# Mutating a minibinder against a DUF4174 protein

The target is a bacterial DUF4174 domain-containing protein.

Target sequence: MKYLILIILFSNAMWSQNLESHQWKDRILVVNADEKNRERAESQYLLLNKEQQKLIDRKIVLYKCIADTCMFYDWKNTPKMFKTDTTKQGFSIVLIGLDGGEKYKSNTVEKPDVFLNLIDTMPMRRQELRNRK

Starting binder sequence: EKIIEKLKPYAEIVAKKEGDKYVVDLKLKAEKKYYKRIDKIFDFLFDLREKNPEVKPGGPTDFPLGPDAEKKEVETKFSGISEKDVKKLLSL

Predicted complex (target, then binder):
């Protein structure tokens, strides 16, 4: 029992450290799916992948986690695979803002414009656009 | 102990002194007619944070505005702000 508790705490801490490394740098889309929902996660990925430049322009990266395996996409480098100890049932997609807070969640596959339009109303995005000239 | 307040049509700004610096609480009306005024507030605060590492956000700063937003009013917080910069913020 002691070792199980320690393993759970370390797993959560590593995932939190991964997300914290993005704070003030990237917005994050997190797709979580169990094996039953693999095809939904892949469909969500394919929709997002078609919009790479719009995602890059808004500093959006993707974590696609299906069962115990996550893929990280920054649309610039080779995607990175890693294993996770956590499993989730069902399907979800979550948007995390530059400040590290959850901004949107859906349990269905979403068109990329849902996230793009939402981000375009954010003060940090609006400032970013003003500073671009 | 020291508290400085300003009520604007689009914002309630409350600055409380903590040590030599202030913690500023902001309540903002997330309406389209106020976006430019809200933009001015956040432009100032984001620039201040970029130049002063002790200035820290303590609430949401990357949040949606307008009809697609979940909330009509947004609350946020910044700490580590000098009195001089509080006065500038209140004058926006």
């Amino acid at each position: 029992m002691k070792y199980l508790i320690l393993i759970i705490l370390f797993s959560n801490a590593m995932w939190s450290q991964n997300l914290e490394s993005h704070q003030w740098k990237d917005r994050i889309l997190v797709v979580n799916a169990d094996e039953k929902n693999r095809e939904r996660a892949e469909s969500q990925y394919l929709l997002l992948n078609k919009e790479q430049q719009k995602l890059i322009d808004r500093k959006i990266v993707l974590y696609k986690c299906i069962a115990d395996t996550c893929m990280f996409y920054d649309w610039k480098n080779t995607p990175k695979m890693f294993k996770t100890d956590t499993t989730k049932q069902g399907f979800s997609i979550v948007l995390i803002g530059l400040d590290g807070g959850e901004k949107y969640k859906s349990n269905t596959v979403e068109k990329p414009d849902v996230f793009l339009n939402l981000i375009d109303t954010m003060p940090m995005r609006r400032q970013e656009l003003r500073n671009r000239k | 102990e020291k508290i400085i307040e300003k009520l604007k049509p689009y914002a309630e700004i409350v600055a409380k002194k903590e040590g030599d610096k202030y913690v500023v609480d902001l309540k903002l009306k997330a309406e389209k007619k106020y976006y430019k005024r809200i933009d001015k507030i956040f432009d100032f605060l984001f620039d201040l944070r970029e130049k002063n590492p002790e200035v820290k956000p303590g609430g949401p700063t990357d949040f949606p505005l307008g009809p697609d937003a979940e909330k009509k009013e947004v609350e946020t917080k910044f700490s580590g702000i000098s009195e001089k910069d509080v006065k500038k913020l209140l004058s926006l």

Nothing here has been measured in an assay: the structures and all effects on binding are a model's predictions.

## The binder's first helix and its loop

The starting design is our first reference. Its D39 forms salt bridges with target R126 and R130, and its R49 rests on target W24. Binder D62 pairs with target R27 and hydrogen bonds to the backbone of target L98. What happens to binding if we go with D39L/R49K/D62I?

Predicted binding gets weaker, and the variant cannot be placed reliably on the target. Losing acids that face arginines is a plausible cause, though the mutations cannot be judged separately.

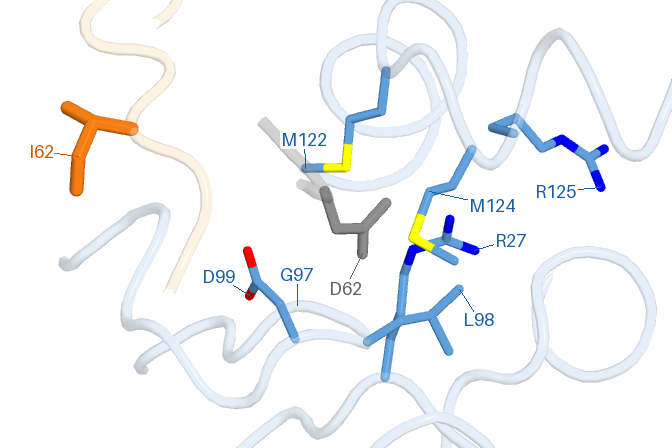
D62I laid onto the reference pose near target R27, L98 and D99, with the old side chain gray, the new one orange and target residues blue. Here and below, any dashes link polar atoms that lie close in one sampled model; only those that persist from model to model count as bonds in the text.

Binder F46 lies against target M124 and Q127, and binder P64 against target L118. Suppose a colleague expects F46T/P64R to bind more poorly than the reference: does the model agree?

It does, and it finds no dependable bound arrangement. Threonine offers less nonpolar surface than phenylalanine, while arginine replaces a rigid ring with a long, charged chain. Either could be responsible.

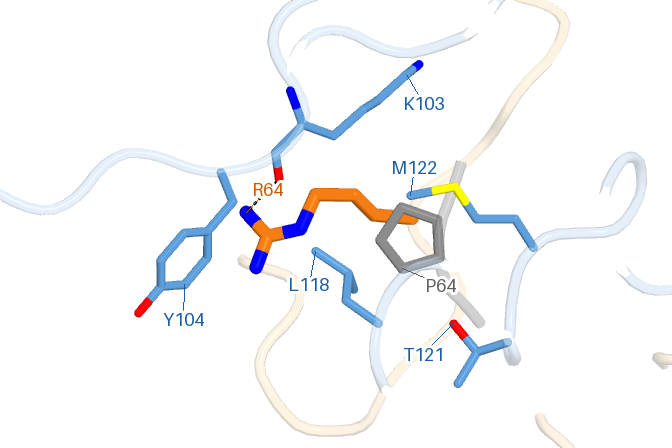
P64R beside target K103, L118, T121 and M122.

Besides pairing with target R27, binder D62 nestles against target G97, L98, D99 and M124. Binder D68 only grazes target L118. Which direction does binding move with D62E/D68F?

Sharply upward in the prediction, and this variant becomes the reference. E62 keeps the salt bridge and hydrogen bonds, while F68 settles against target N117, L118 and T121. Covering that helical surface with an aromatic ring is an appealing explanation, but the mutations arrive together and neither can take sole credit.

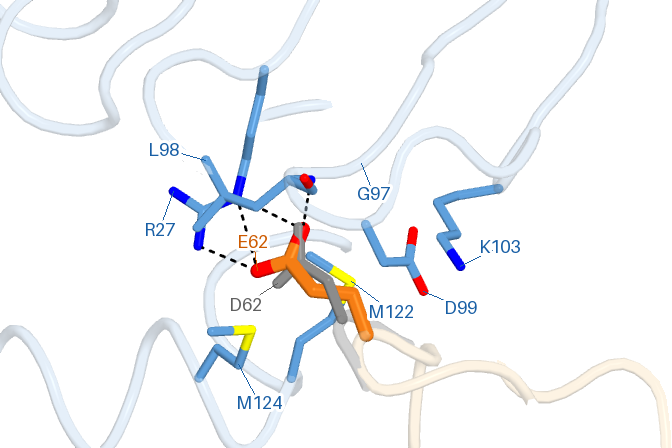
D62E among target R27, G97, L98, D99, M122 and M124.

Binder F63 sits against target P123. Does F63Q compromise recognition of the target?

Yes, modelled recognition suffers. Q63 only brushes target K103, M122 and P123, although binder P64 and L65 gain packing against target M122 and T121, respectively. A polar amide probably makes a poor neighbor for the target's nonpolar M122 and P123.

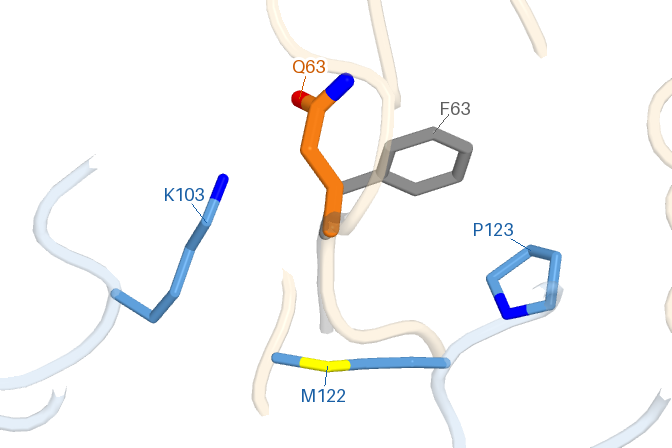
F63Q near target K103, M122 and P123.

Binder D43 hydrogen bonds to target Q127 and forms a salt bridge with target R130, while binder P57 touches target W24. Does D43W/P57F raise, lower or preserve binding?

It lowers predicted binding. W43 lies against target R126, Q127 and R130, and F57 still meets target W24, but neither binder position 43 nor D39 now has a salt bridge to target R130. The added bulk seems a poor trade for that charge pairing, though P57F may contribute too.

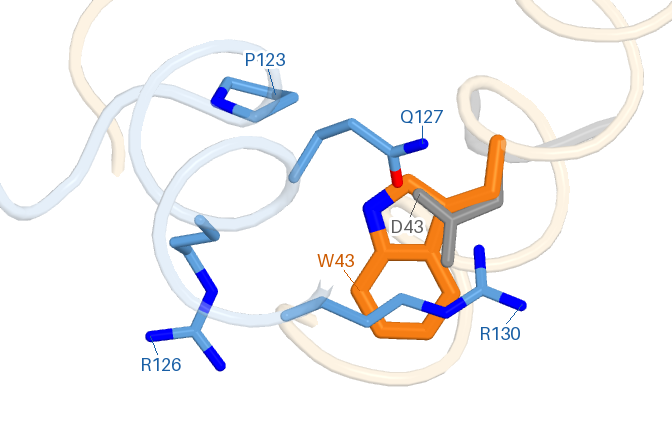
D43W with target P123, R126, Q127 and R130.

On either side of binder D43, with its links to target Q127 and R130, binder I38 skims target P123 and binder D47 skims target Q127. Is I38A/D43L/D47P a weaker or stronger partner for the target?

Much weaker, the model predicts, and its placement is uncertain. Leucine cannot form a salt bridge, proline tends to disrupt a helix, and alanine may leave a gap in the binder's own packing. Any of these could matter.

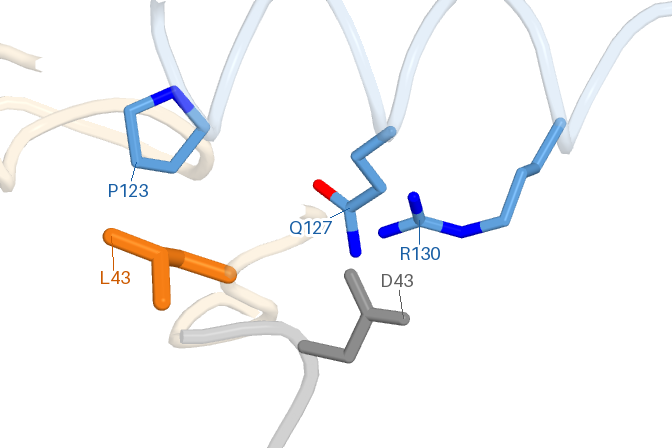
D43L laid onto the reference pose beside target P123, Q127 and R130.

Binder F68 covers target N117, L118 and T121, while binder D43 engages target Q127 and R130. What happens if we remove both side chains with D43G/F68G?

Computed binding falls steeply. G43 hardly reaches target R130, and G68 makes no lasting contact. Binder Y35 and D39 also lose packing on target R126. New contacts, including a hydrogen bond from binder E50 to target N131, apparently cannot compensate, and glycine may also loosen the helix and loop.

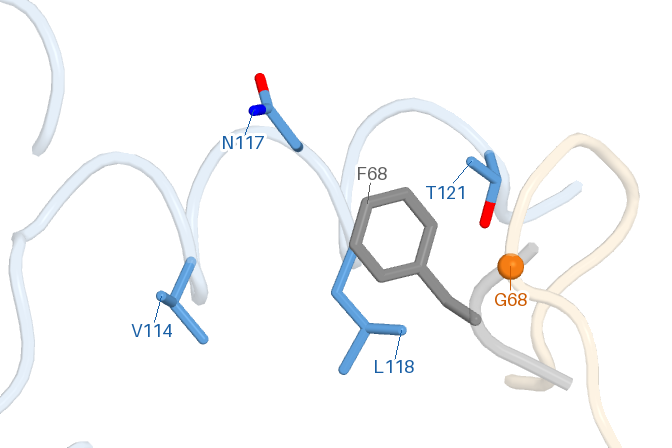
F68G opposite target V114, N117, L118 and T121.

## Around the target's R27, M122 and P123

The reference still has F63 resting on target P123. If our colleague expects F63M to bind more poorly, does the model agree?

No, it predicts stronger binding, and F63M is carried forward into the reference. M63 touches target M122 and P123 only lightly, while binder P64 gains packing against target M122. Glutamine also allows that neighboring contact, so contacts alone do not explain the gain. Methionine's nonpolar character may be the difference.

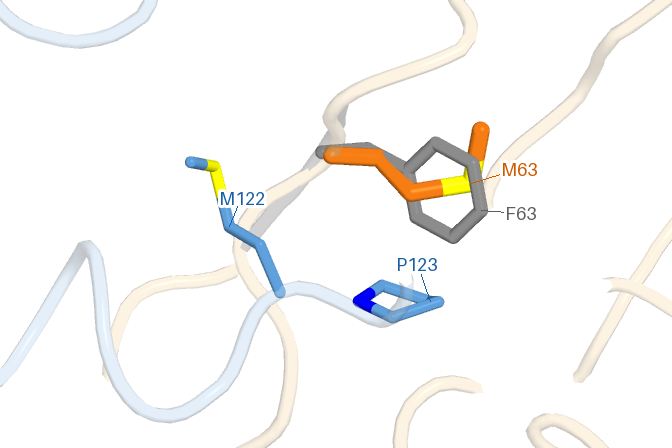
F63M next to target M122 and P123.

Binder F46 packs against target P123, M124 and Q127, and binder E62 pairs with target R27 while lying against target G97 and L98. Which way does binding move with F46Y/E62D?

Far downward, by the model's estimate. Y46 keeps target M124 and Q127 but loses P123. D62 retains the salt bridge and hydrogen bonds, yet sits close to the like charge of target D99. The added hydroxyl, the repulsion or their combination could be at fault, so this does not rule out aspartate at 62.

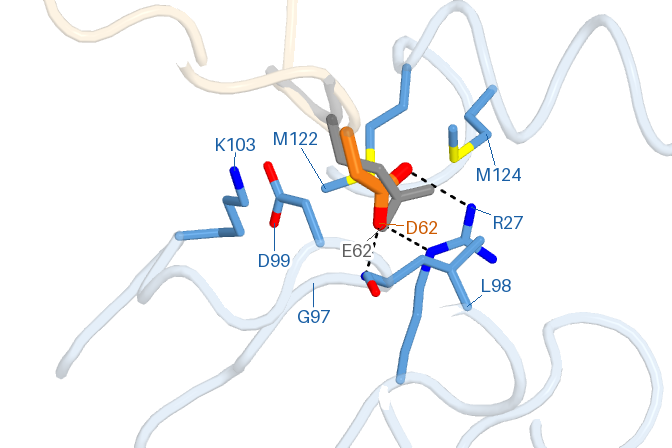
E62D among target R27, L98, D99, K103 and M124.

The carboxylate of binder E62 serves both target R27 and the backbone of target L98. Does E62F compromise recognition?

Yes, predicted recognition is severely compromised, and no convincing complex emerges. With only this position changed, the likely lesson is that a bulky nonpolar ring cannot stand in for an acid that pairs with a charge and accepts a hydrogen bond.

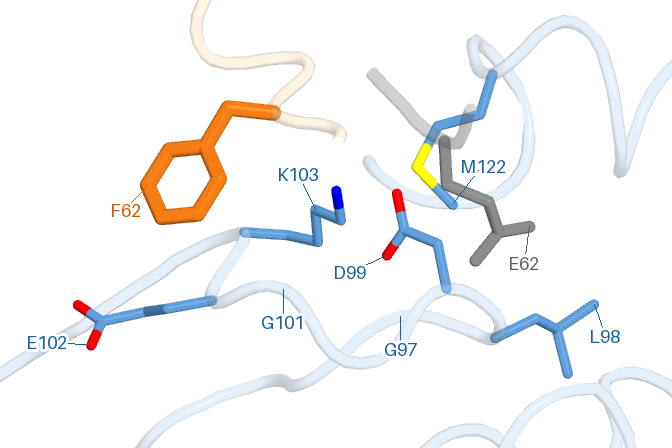
E62F laid onto the reference pose near target G97, L98, D99 and K103.

## The target's R126, W24 and L118

Binder Y35 leans on target R126, and binder M63 lightly meets target M122 and P123. Would you expect Y35Q/M63F to raise, lower or preserve binding?

It greatly lowers computed binding. Q35 still touches target R126 and F63 packs on target P123, but binder D43 loses its hold on target Q127, and binder L65 its packing on target P123. M63F undoes an earlier gain, and the size of the drop suggests that losing the tyrosine costs something too.

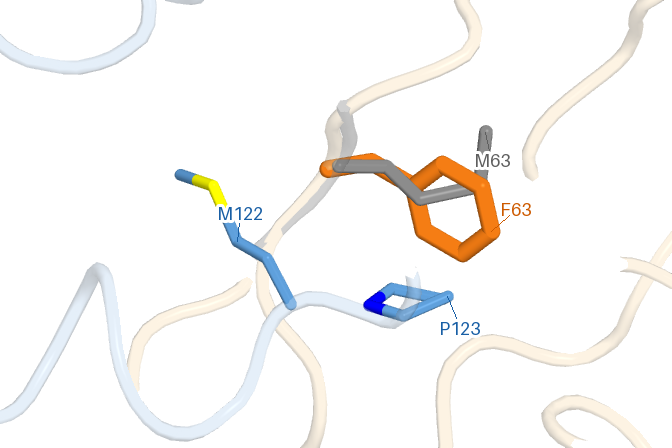
M63F beside target M122 and P123.

Now consider binder Y35 alone, with its packing against target R126. Is Y35E a weaker or stronger partner?

Far weaker, according to the prediction. E35 keeps the packing and even adds a salt bridge to target R126, so the contacts do not account for the result. Perhaps the aromatic ring offers a better surface for the arginine, or supports the binder's own fold.

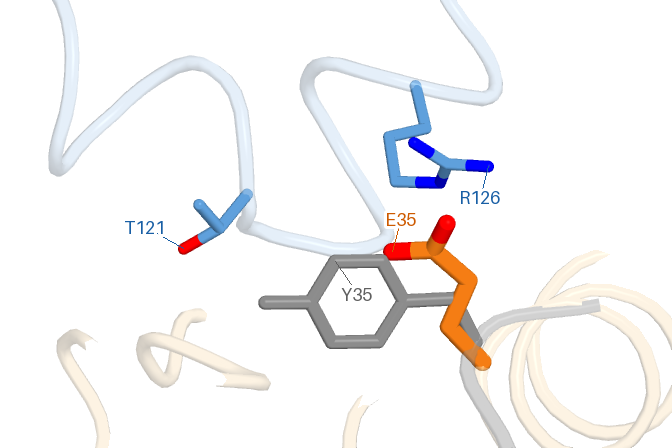
Y35E with target T121 and R126.

Binder R49 rests on target W24, and in this reference binder P64 fits against target K103, L118 and M122. What happens to binding with R49W/P64W?

It is predicted to get much weaker. W49 still meets target W24, and W64 keeps target K103 and L118 but loses M122. Binder F68 and D43 also give up packing on target T121 and Q127, respectively. The large rings may nudge other parts of the interface out of place.

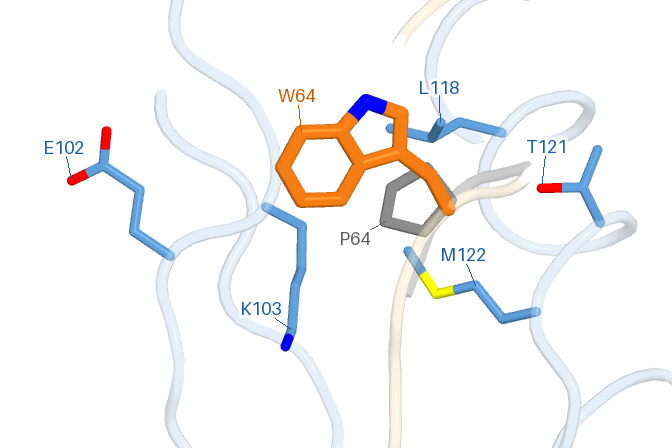
P64W near target K103, L118, T121 and M122.

## The binder's loop and the helix alongside it

Binder F42 packs on target P123, binder E62 pairs with target R27, and binder M63 grazes target M122 and P123. Our colleague expects F42M/E62D/M63F to bind more poorly than the reference: is that so?

No, it is predicted to bind more strongly, and it becomes the reference. M42 and F63 both lie against target P123, and D62 keeps the salt bridge and hydrogen bonds while adding packing on target D99. E62D and M63F each appear in earlier losing variants, so context seems to matter. A flexible methionine at 42 may help them fit, but no variant tests F42M alone.

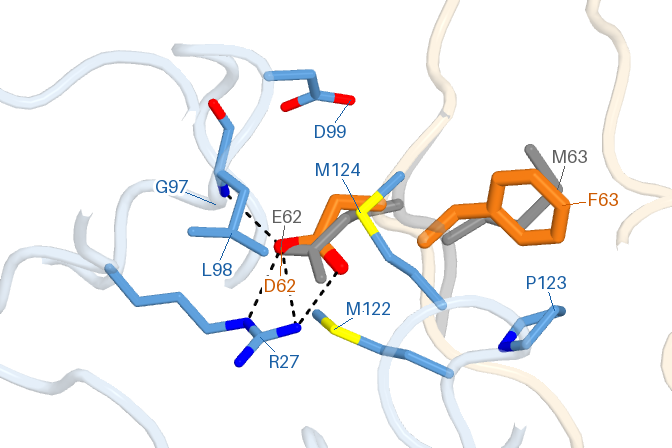
E62D/M63F with target R27, L98, D99, M122, P123 and M124.

Binder D62 now holds target R27 and the backbone of target L98, while binder F68 still covers target N117, L118 and T121. In which direction does D62T/F68M move binding?

Steeply downward in the model, which cannot settle on a bound position. Threonine has no charge to offer target R27, and methionine lacks the broad face of phenylalanine. Both losses may contribute.

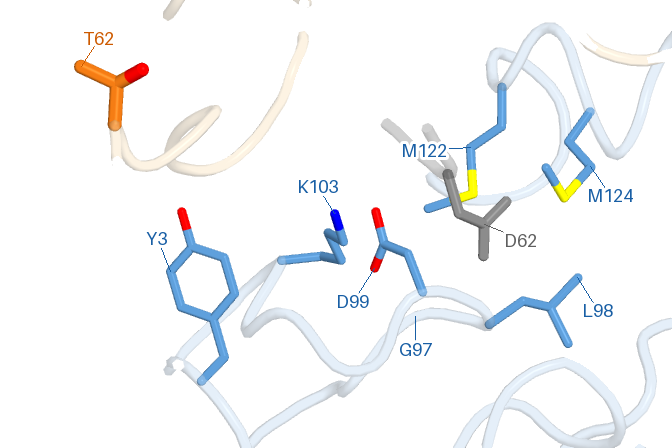
D62T laid onto the reference pose near target G97, L98, D99 and M124.

In this reference, binder P64 packs against target L118. Does P64L compromise recognition?

Yes, predicted recognition is badly impaired. L64 touches target L118 and also M122, so lost contact is not the explanation. Since the variants with arginine and tryptophan here also fare worse, proline's compact ring may be holding the loop in a suitable shape.

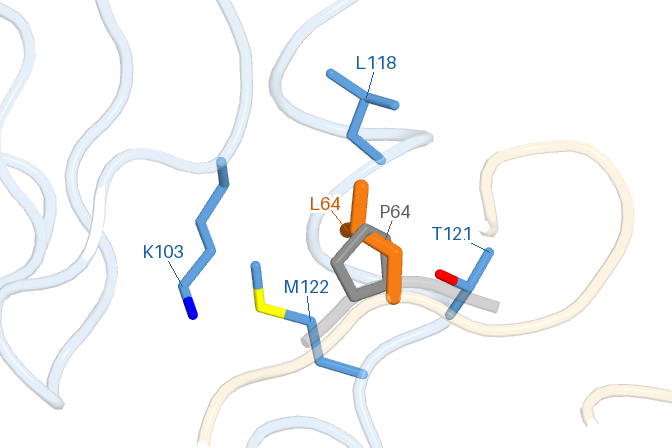
P64L beside target K103, L118, T121 and M122.

Binder R37 has no persistent contact with the target, binder D39 pairs with target R126 and R130, and binder F68 lies across target N117, L118 and T121. Does R37K/D39L/F68K raise, lower or preserve binding?

It lowers predicted binding by a wide margin. K37 stays out of the interface, L39 touches target P123 and R126 without salt bridges, and K68 scarcely reaches target L118. Binder D47 picks up a salt bridge to target R130, but this seems too little to offset the losses at 39 and 68.

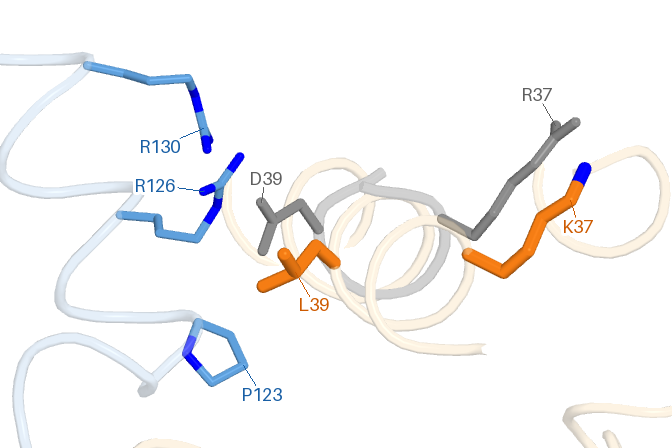
R37K/D39L with target P123, R126 and R130.

Binder D62 lies between target G97, L98 and D99 and the methionines M122 and M124, paired with target R27. Is D62K a weaker or stronger partner?

Much weaker, the prediction says, with no trustworthy placement on the target. Lysine would bring a positive charge toward target R27 and cannot accept a backbone hydrogen bond as the acid does, which probably explains the loss.

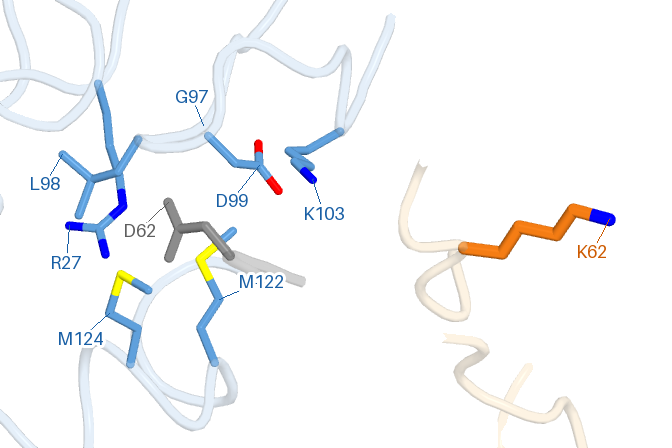
D62K laid onto the reference pose among target R27, L98, D99 and K103.

## The interface as a whole

The best design overall is the reference produced by F42M/E62D/M63F. Because positions 62 and 63 return to their original residues, it differs from the start only by F42M/D68F. It is predicted to bind far better than the start, and its interface is modelled with confidence.

Final binder sequence: EKIIEKLKPYAEIVAKKEGDKYVVDLKLKAEKKYYKRIDKIMDFLFDLREKNPEVKPGGPTDFPLGPFAEKKEVETKFSGISEKDVKKLLSL

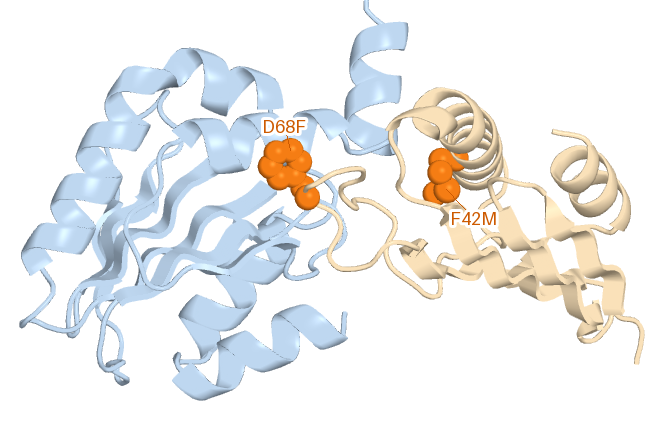
The whole final complex, with the target pale blue, the binder pale orange and the side chains that differ from the start, M42 and F68, as orange spheres.

The predictions favor an acid at binder position 62, paired with target R27 and hydrogen bonded to the backbone of target L98. Aspartate or glutamate can serve, depending on the surrounding residues. In the same loop, they favor phenylalanine or methionine at 63 beside target P123, proline at 64, and phenylalanine at 68 across target N117, L118 and T121. Backbone hydrogen bonds from binder T61, D62 and L65 fasten this loop to target D99, K103 and T121.

On the binder's first helix, the favored pattern is tyrosine at 35 against target R126, acids at 39 and 43 facing the target's R126 and R130, and nonpolar side chains at 42 and 46 around target P123. Much of this evidence comes from combined mutations, so individual contributions are less certain.

The predictions argue against an uncharged or positive residue at binder position 62, glutamine at 63, replacing P64 or Y35, stripping the ring from 68, and putting proline or glycine into the contacting helix. They also caution that an extra contact, even a salt bridge, does not by itself mean stronger modelled binding.